# Reading a minibinder interface on the O-methyltransferase MdmC

The target is MdmC, an O-methyltransferase, and the binder is a helical miniprotein of 83 residues.

Target sequence: MEPVTAELIERIDACIEALFAPSDPVLARNIADAQAAGLPSFQVSPNQGRLLYLLAKLIGARRVLEIGTLGGYSATWLARALPADGLLVTLELNPRHAEVARRSLERAAITPRLDLRVGPAADSLRDLIRSAVPPFDLVFLDADKSGYVEYLGLVLELVRPGALILADNVIRHGLVIDPSPGDPNDAGAKAYNEAIASDPRLESLILPIVRARVDGLATSMVR

Starting binder: DELEEDYRELIRLFEELKEKAGPEDRSRLFQFFFKLSDLFQEIDRAEAMADNSDADPEEYEELAERIQNRLRSVKEEMEEFLQ

Co-folded model of the target and the binder:
């Protein structure tokens, strides 16, 4: 039996991408535009983007909240899952990243309404709560891990029973098992995992995402 | 500025590690990747705070100091890894 090696994982990932992530010029353009603007390549993989899309479709999502826009790659996948009268709210700290994402989403001709908010995510979440907006069907956390527990608390005021809360980067190639001392992002991801495991309002699992870098998607359904 | 220069030095060191790393080093190298991703976001947050005239200067100084300490700590870990 062949051992699990980095080379085997890379071959499997390449095989999956060849089968399920064929040429998509809109997504390729999104990545290229972000790179040209100097943004790092921290977006989810095409396969992970498709997972977000399928989960949103499965629950019939109409209102989606994303925390952490970057160049708009995952936002494009999420928007594609929504009906034309749906809403994608996406939160981005950096106004330069937000502008790149806004232009890319416009070029992608997404059909739902886009509400891209710039600034600290906690402030935007508090504004949404204060505005008493209709609840979200799906929330995707993909921002600073040090804030995840705080964002969870705020997000729980913005969702309905049956909503999905997804959080990326919750394994971090093992750093959540053995966090670096004093590292707020390692500690934050670990604390998030413990919070969703113990919160009676949530039914949760972590889906391992095994690529060259091993990570995971925390998946929580609101009771 | 100073945080960005220190970060670029860390990126150069990381690229050196990638060139020298063997198969048994890959797990640690991938963990460094996540730390570099985190530091990018933290520096971006500090720079946004520095450009905000309403920001508390003491709060900025505390954040910048923490980021510098983490840059130094990660750099030391990378240098030890090369040993």
């Amino acid at each position: 039996m062949e051992p699990v090696t980095a080379e085997l994982i890379e071959r499997i990932d390449a095989c999956i991408e060849a089968l399920f992530a064929p040429s998509d010029p809109v997504l390729a353009r999104n990545i290229a535009d972000a790179q040209a603007a100097g943004l790092p390549s921290f977006q989810v993989s095409p396969n992970q983007g498709r997972l977000l899309y399928l989960l949103a479709k499965l629950i019939g999502a109409r209102r989606v909240l994303e925390i952490g826009t970057l160049g708009g790659y995952s936002a494009t996948w999420l928007a594609r899952a929504l009906p034309a009268d749906g809403l994608l709210v996406t939160l981005e700290l950096n106004p330069r990243h937000a502008e790149v994402a806004r232009r890319s989403l416009e070029r992608a001709a997404i059909t739902p309404r886009l509400d891209l908010r710039v600034g600290p995510a906690a402030d935007s979440l508090r504004d949404l709560i204060r505005s008493a907006v209709p609840p979200f069907d799906l929330v995707f956390l993909d921002a600073d891990k040090s804030g995840y527990v705080e964002y969870l608390g705020l997000v729980l005021e913005l969702v309905r029973p049956g909503a999905l809360i997804l959080a990326d980067n919750v394994i971090r190639h093992g750093l959540v098992i053995d966090p670096s001392p004093g590292d707020p992002n390692d500690a934050g991801a670990k604390a998030y995992n413990e919070a969703i495991a113990s919160d009676p309002r949530l039914e949760s699992l972590i889906l391992p995402i095994v690529r060259a870098r091993v990570d995971g998607l925390a998946t929580s359904m609101v009771r | 500025d100073e945080l960005e220069e220190d970060y670029r030095e860390l990126i150069r060191l990381f690229e050196e590690l990638k060139e020298k790393a063997g198969p048994e080093d890959r797990s640690r190298l991938f963990q460094f990747f996540f730390k570099l991703s985190d530091l990018f976001q933290e520096i971006d947050r500090a720079e946004a705070m520095a450009d905000n005239s309403d920001a508390d200067p003491e709060e900025y100084e505390e954040l910048a100091e923490r980021i510098q300490n983490r840059l130094r700590s990660v750099k030391e870990e990378m240098e030890e890894f090369l040993q």

The site consists mostly of target loops. It offers nonpolar surface at Pro40, Phe42 and Leu93, alongside charged and polar residues such as Asp142, Arg172, His173, Asp183 and Arg213. The binder lies across it chiefly with its second helix, where every change falls unless noted.

All structures and binding outcomes here are computed, not measured. Each variant is built on the best design so far and compared with it.

## 1. Q41Y

Following Q41Y, predicted binding is essentially unaltered. The binder's Gln41 only grazes target Ala143 and Asp144, whereas tyrosine rests against both. Meanwhile, binder Glu42 loses its hydrogen bond to target Asn185, which may offset the added packing. The starting design stays.

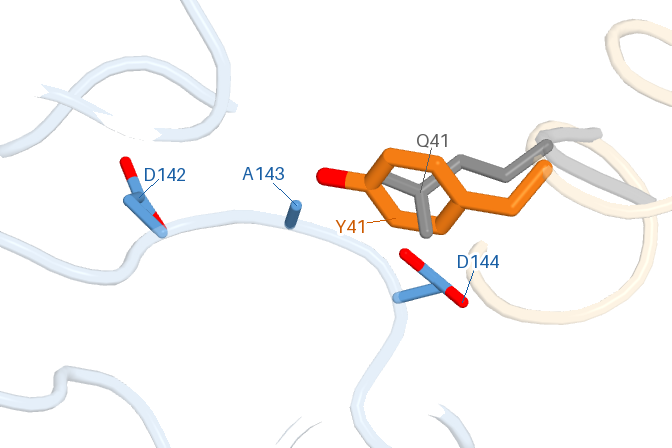
Q41Y beside target Asp142, Ala143 and Asp144, with the old side chain gray, the new one orange and target residues blue. The close-ups each come from a single predicted structure, whose polar contacts are dashed; the text follows the consensus of the predictions, so the two can differ.

## 2. R26Y/F30G

With R26Y/F30G, the modelled complex seems more tightly bound. Binder position 26 trades salt bridges to target Glu7 and Glu10 for packing against Ala6. Removing the binder's Phe30 ring gives up most of its contact with target His173, Ala212 and Arg213. Glycine might make room for the tyrosine, but neither change is tested alone. Both are carried forward.

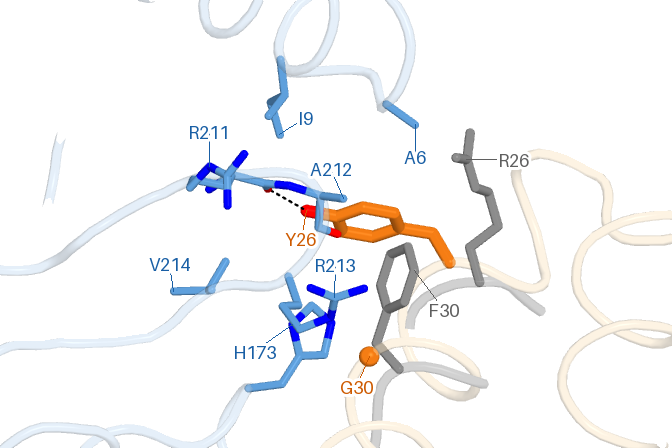
R26Y/F30G near target Ala6, Ile9, His173 and Arg211 to Val214.

## 3. Q31K/A48Y

Modeling suggests that, upon Q31K/A48Y, the binder gains affinity. Its Lys31 lies against target His173 and Leu175 as glutamine did, but lacks the hydrogen bond to the His173 backbone. Its Tyr48 extends beyond target Leu93 to Pro120. That broader coverage may outweigh the lost polar contacts, which include those of binder Lys35 with target Ser180, Asp183 and Asp186. The pair is kept.

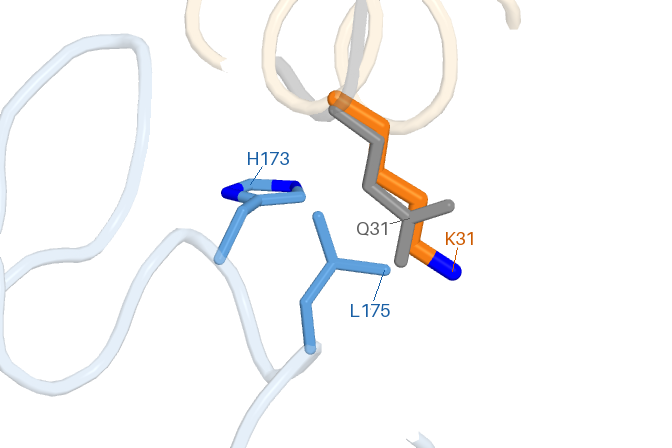
Q31K beside target His173 and Leu175.

## 4. S37V/D38L/Q41I

Relative to the best design so far, S37V/D38L/Q41I is predicted to bind far worse. No reliable placement of the binder emerges, so the new contacts are unknown. Previously, binder Ser37 touched target Phe42, Asp38 paired with target Arg172, and Gln41 hydrogen-bonded to the target's Asp144 backbone. Nonpolar side chains can form neither polar link, a plausible reason for the drop. The variant is discarded.

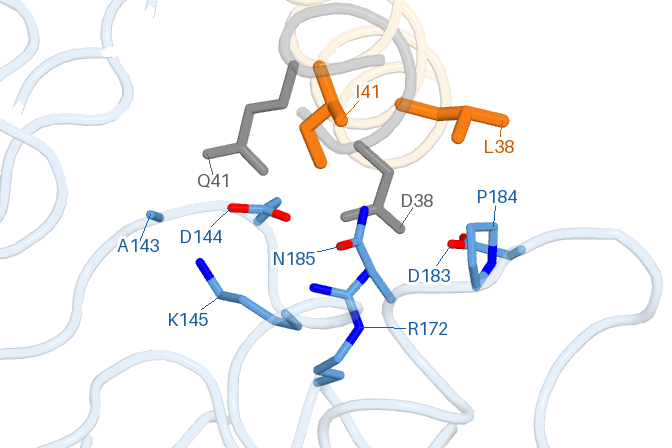
D38L and Q41I among target Ala143, Asp144, Arg172, Asp183 and Asn185.

## 5. K35R/R70Y

Following K35R/R70Y, computed binding stays about the same. Where the binder's Lys35 hardly reached target Ser180, arginine hydrogen-bonds to it, rests on Leu175 and forms salt bridges with Asp183 and Asp186, though it nears the positive Arg172. On the binder's third helix, Tyr70 replaces a salt bridge to target Asp183 with a hydrogen bond. Gains and losses may cancel, and neither change is adopted here.

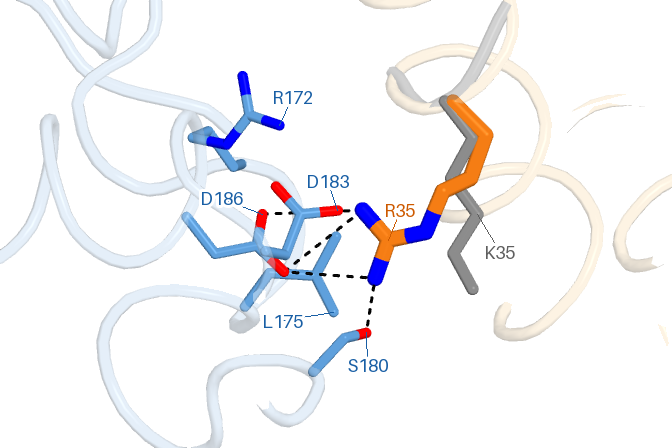
K35R among target Arg172, Leu175, Ser180, Asp183 and Asp186.

## 6. Y48F

With Y48F, the modelled complex seems just as tightly bound. Phenylalanine covers target Leu93 and Pro120 as tyrosine does, suggesting that the hydroxyl adds little on this nonpolar patch. The binder keeps Tyr48.

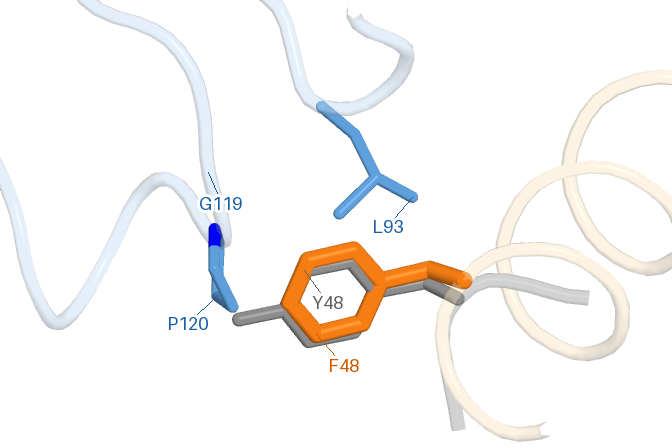
Y48F beside target Leu93, Gly119 and Pro120.

## 7. F34Y/S37P/D44P

Modeling suggests that, upon F34Y/S37P/D44P, the binder loses a great deal of affinity. Its Tyr34 keeps most of phenylalanine's contacts and hydrogen-bonds to the target's Val214 backbone. Its Pro37 still touches target Phe42, while Pro44 loses the hydrogen bond to target Asn94. Proline lacks the backbone NH that a helix needs, so two of them may distort the binding helix. Consistent with this, binder Lys31 and Phe33 slip off target Leu175 and Phe42, respectively. All three changes are dropped.

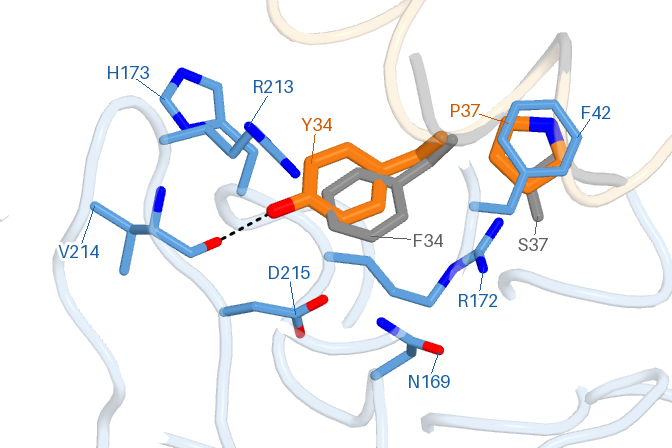
F34Y and S37P near target Phe42, Arg172, His173, Arg213 and Val214.

## 8. D44Y

Relative to the best design so far, D44Y is expected to bind worse. The binder's Asp44 hydrogen-bonds to target Asn94, although it sits near the negative Glu92. Tyrosine removes that repulsion and lies against target Asn94 and His97, but forfeits the hydrogen bond. A compact polar group seems to suit this spot better, and Asp44 stays.

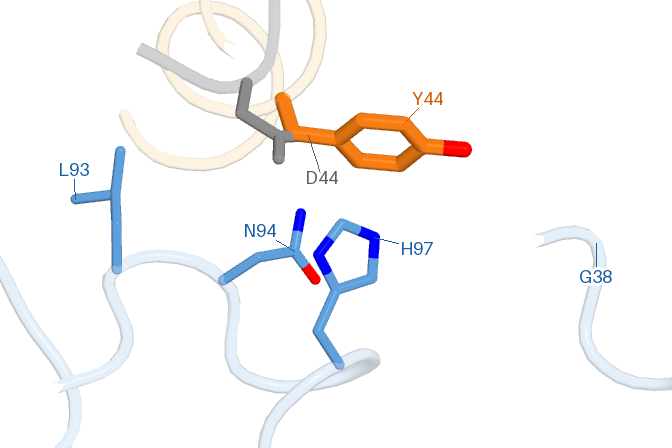
D44Y near target Leu93, Asn94 and His97.

## 9. D38Y/F40E/E42P

Following D38Y/F40E/E42P, predicted binding is sharply reduced, and the model cannot settle on a bound arrangement. The binder gives up Asp38, the partner of target Arg172, and Glu42, which hydrogen-bonds to target Asn185. It also swaps Phe40, nestled among target Pro40, Phe42, Leu70 and His97, for a charge ill suited to such surroundings. Any of these losses, or the proline in the helix, could be responsible. None is retained.

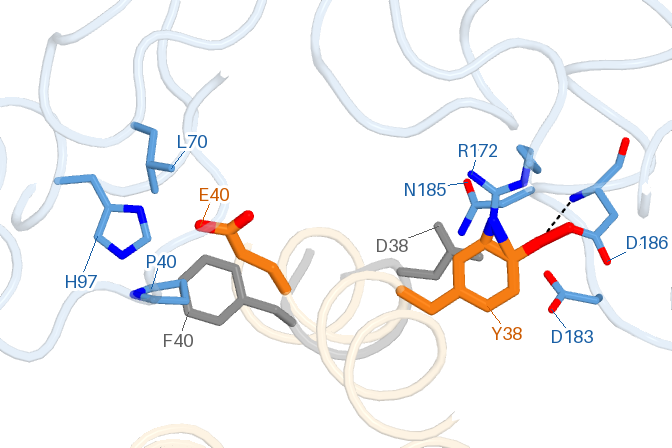
D38Y and F40E with target Pro40, Leu70, His97, Arg172 and Asn185.

## 10. Y48R

With Y48R, the predicted complex seems about as tightly bound as before. Arginine still leans on target Leu93 and reaches Pro95 instead of Pro120, so its long hydrocarbon stem may stand in for a ring. Elsewhere, binder Tyr26 gains contact with target His173 and hydrogen bonds to the Arg211 and Ala212 backbone, without a net benefit. Tyr48 remains in the binder.

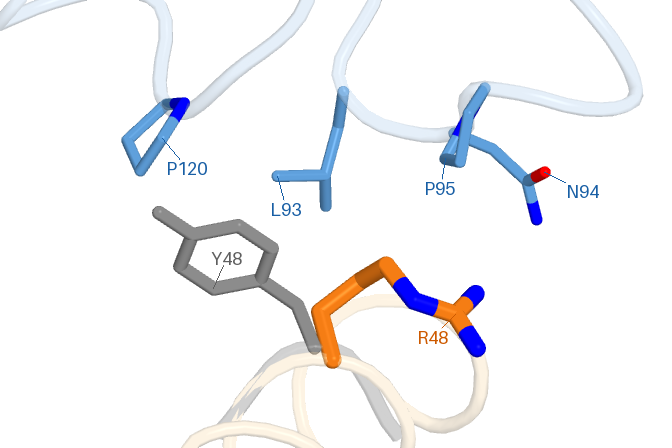
Y48R beside target Leu93, Pro95 and Pro120.

## 11. F40W/Y48H

Modeling suggests that, upon F40W/Y48H, the binder loses much of its affinity. Its Trp40 still meets target Pro40, Phe42 and His97 but no longer Leu70, and its His48 holds target Leu93 without reaching Pro120. Since position 48 tolerates both phenylalanine and arginine, a poor fit of the bulkier tryptophan is the likelier cause, though this is not isolated. Both changes are set aside.

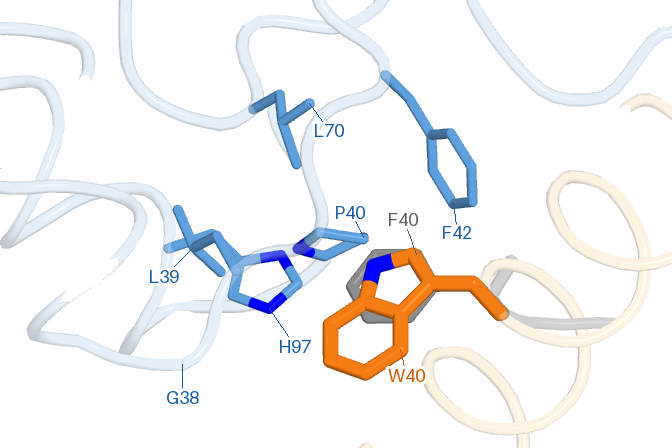
F40W among target Pro40, Phe42, Leu70 and His97.

## 12. S37K

Relative to the best design so far, S37K is predicted to bind better. The binder's Ser37 contacts only target Phe42. Lysine keeps that contact and reaches farther, forming a salt bridge with target Asp142 and a hydrogen bond with Asn169. These links apparently outweigh the nearby positive charge of target Lys145. This single change is carried forward.

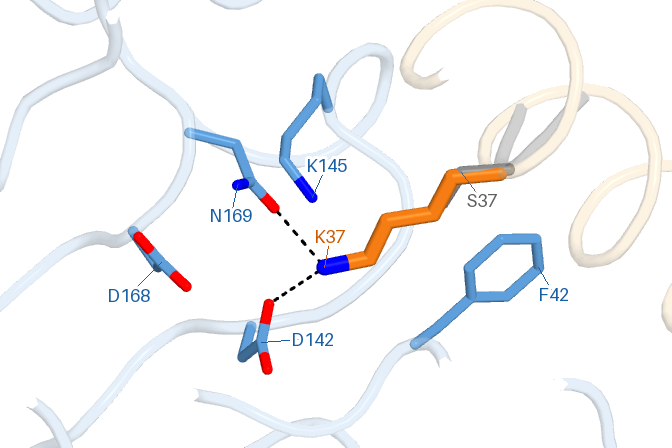
S37K among target Phe42, Asp142, Lys145 and Asn169.

## 13. E4Q/F34L/K35H

Following E4Q/F34L/K35H, modelled binding is largely unaltered. Binder Glu4, on the first helix, and Lys35 had only marginal contacts, and their replacements have no lasting ones. Binder Phe34 touched target Asn169, Arg172, His173, Arg213 and Asp215, while leucine keeps only Arg172. Binder Arg66 newly meets target Pro184, but the contacts do not really explain why the loss costs so little. The variant is not adopted.

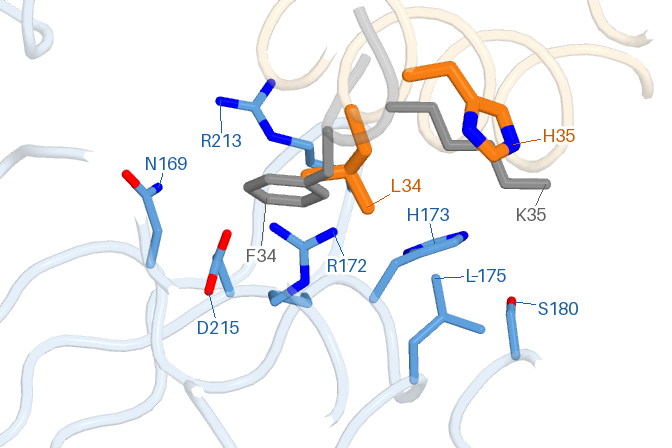
F34L and K35H near target Arg172, His173, Ser180, Arg213 and Asp215.

## 14. F33Q/F34W/Q41K

With F33Q/F34W/Q41K, the computed complex seems more loosely bound. The binder's Gln33 keeps target Arg213 but loses Phe42, and its Trp34 loses target Asn169 and His173. Its Lys41 adds a hydrogen bond to the target's Asp142 backbone. Losing the ring at 33 or crowding position 34 could each account for the decline. The best design so far stands.

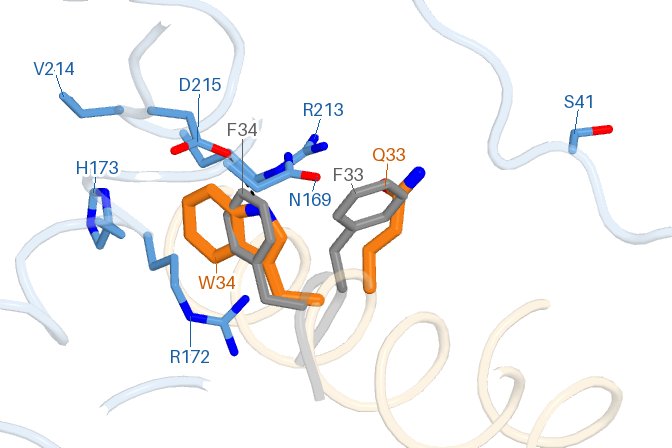
F33Q and F34W near target Ser41, Asn169, Arg172, His173 and Arg213.

## 15. F34V/D44N

Modeling suggests that, upon F34V/D44N, the binder retains its affinity. Its Val34 touches only target Arg172 and Leu175, again hinting that the large ring is dispensable. Its Asn44 keeps the hydrogen bond to target Asn94 and loses one to His97, while shedding the repulsion with Glu92. These effects may balance, and neither change is kept.

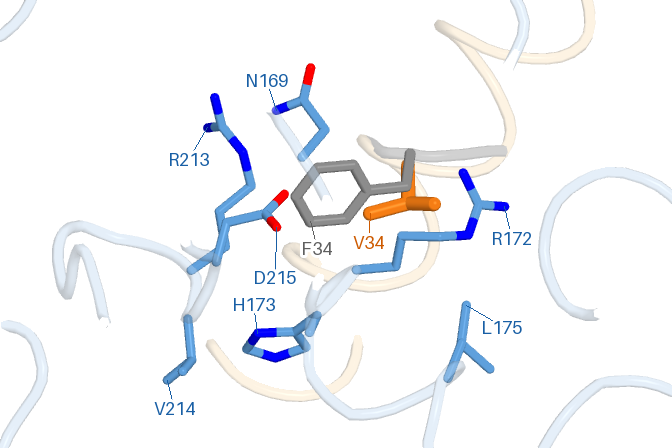
F34V near target Arg172, His173, Leu175 and Arg213.

## 16. S27D/F33Y/K35R

Relative to the best design so far, S27D/F33Y/K35R is expected to bind better. Binder Ser27 bonded to target His173 through its backbone, and Asp27 both hydrogen-bonds to that residue and rests against it. Binder Tyr33 preserves the contacts with target Phe42 and Arg213. Binder Arg35 engages target Leu175, Ser180 and Asp186, despite the nearby Arg172. K35R brought no net gain alongside R70Y, so the credit belongs to the trio, which is carried forward.

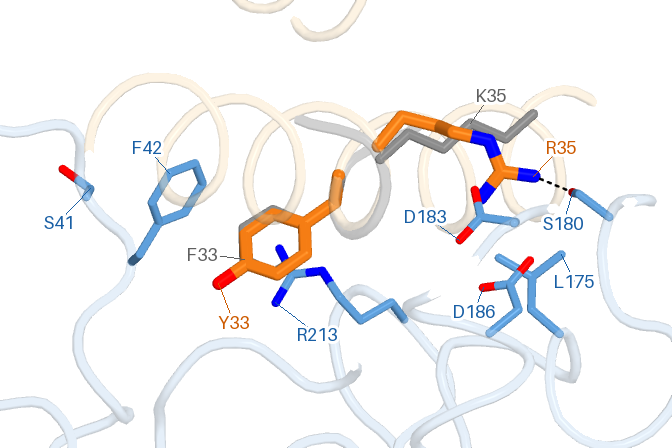
F33Y and K35R with target Phe42, Leu175, Ser180, Asp186 and Arg213.

## The resulting design

Variant 16 is the best overall, combining R26Y, S27D, F30G, Q31K, F33Y, K35R, S37K and A48Y. It is predicted to bind far better than the starting design, with a confidently modelled interface.

Final binder: DELEEDYRELIRLFEELKEKAGPEDYDRLGKFYFRLKDLFQEIDRAEYMADNSDADPEEYEELAERIQNRLRSVKEEMEEFLQ

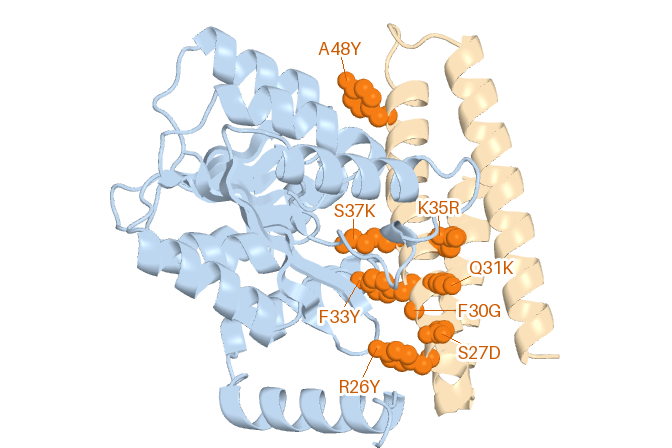
The final complex, with the target pale blue, the binder pale orange and side chains that differ from the start as orange spheres.

## What this target wants from a binder

The predictions favor an unbroken helix that alternates packing with well-placed polar groups. For packing, they favor binder Phe40 among target Pro40, Phe42, Leu70 and His97, and an aromatic residue at 33 against target Phe42 and Arg213. Binder Tyr26, introduced with Gly30, ends up spanning target Ala6, Ile9, His173 and Arg211 to Val214. Position 48 accepts tyrosine, phenylalanine or arginine over target Leu93. Binder Phe34 has many neighbors, yet variants with leucine or valine there fare about as well.

Among polar contacts, the clearest predicted gain is binder Lys37 reaching target Asp142 and Asn169. The models also favor a small hydrogen-bonding residue at 44 for target Asn94. With less direct evidence, they support binder Asp38 opposite target Arg172, Asp27 and Lys31 at target His173, and Arg35 toward target Asp186.

The predictions argue against tyrosine at 44. From combined changes only, they also disfavor prolines in the binding helix, tryptophan or glutamate at 40, and replacing Asp38 with a bulky uncharged residue.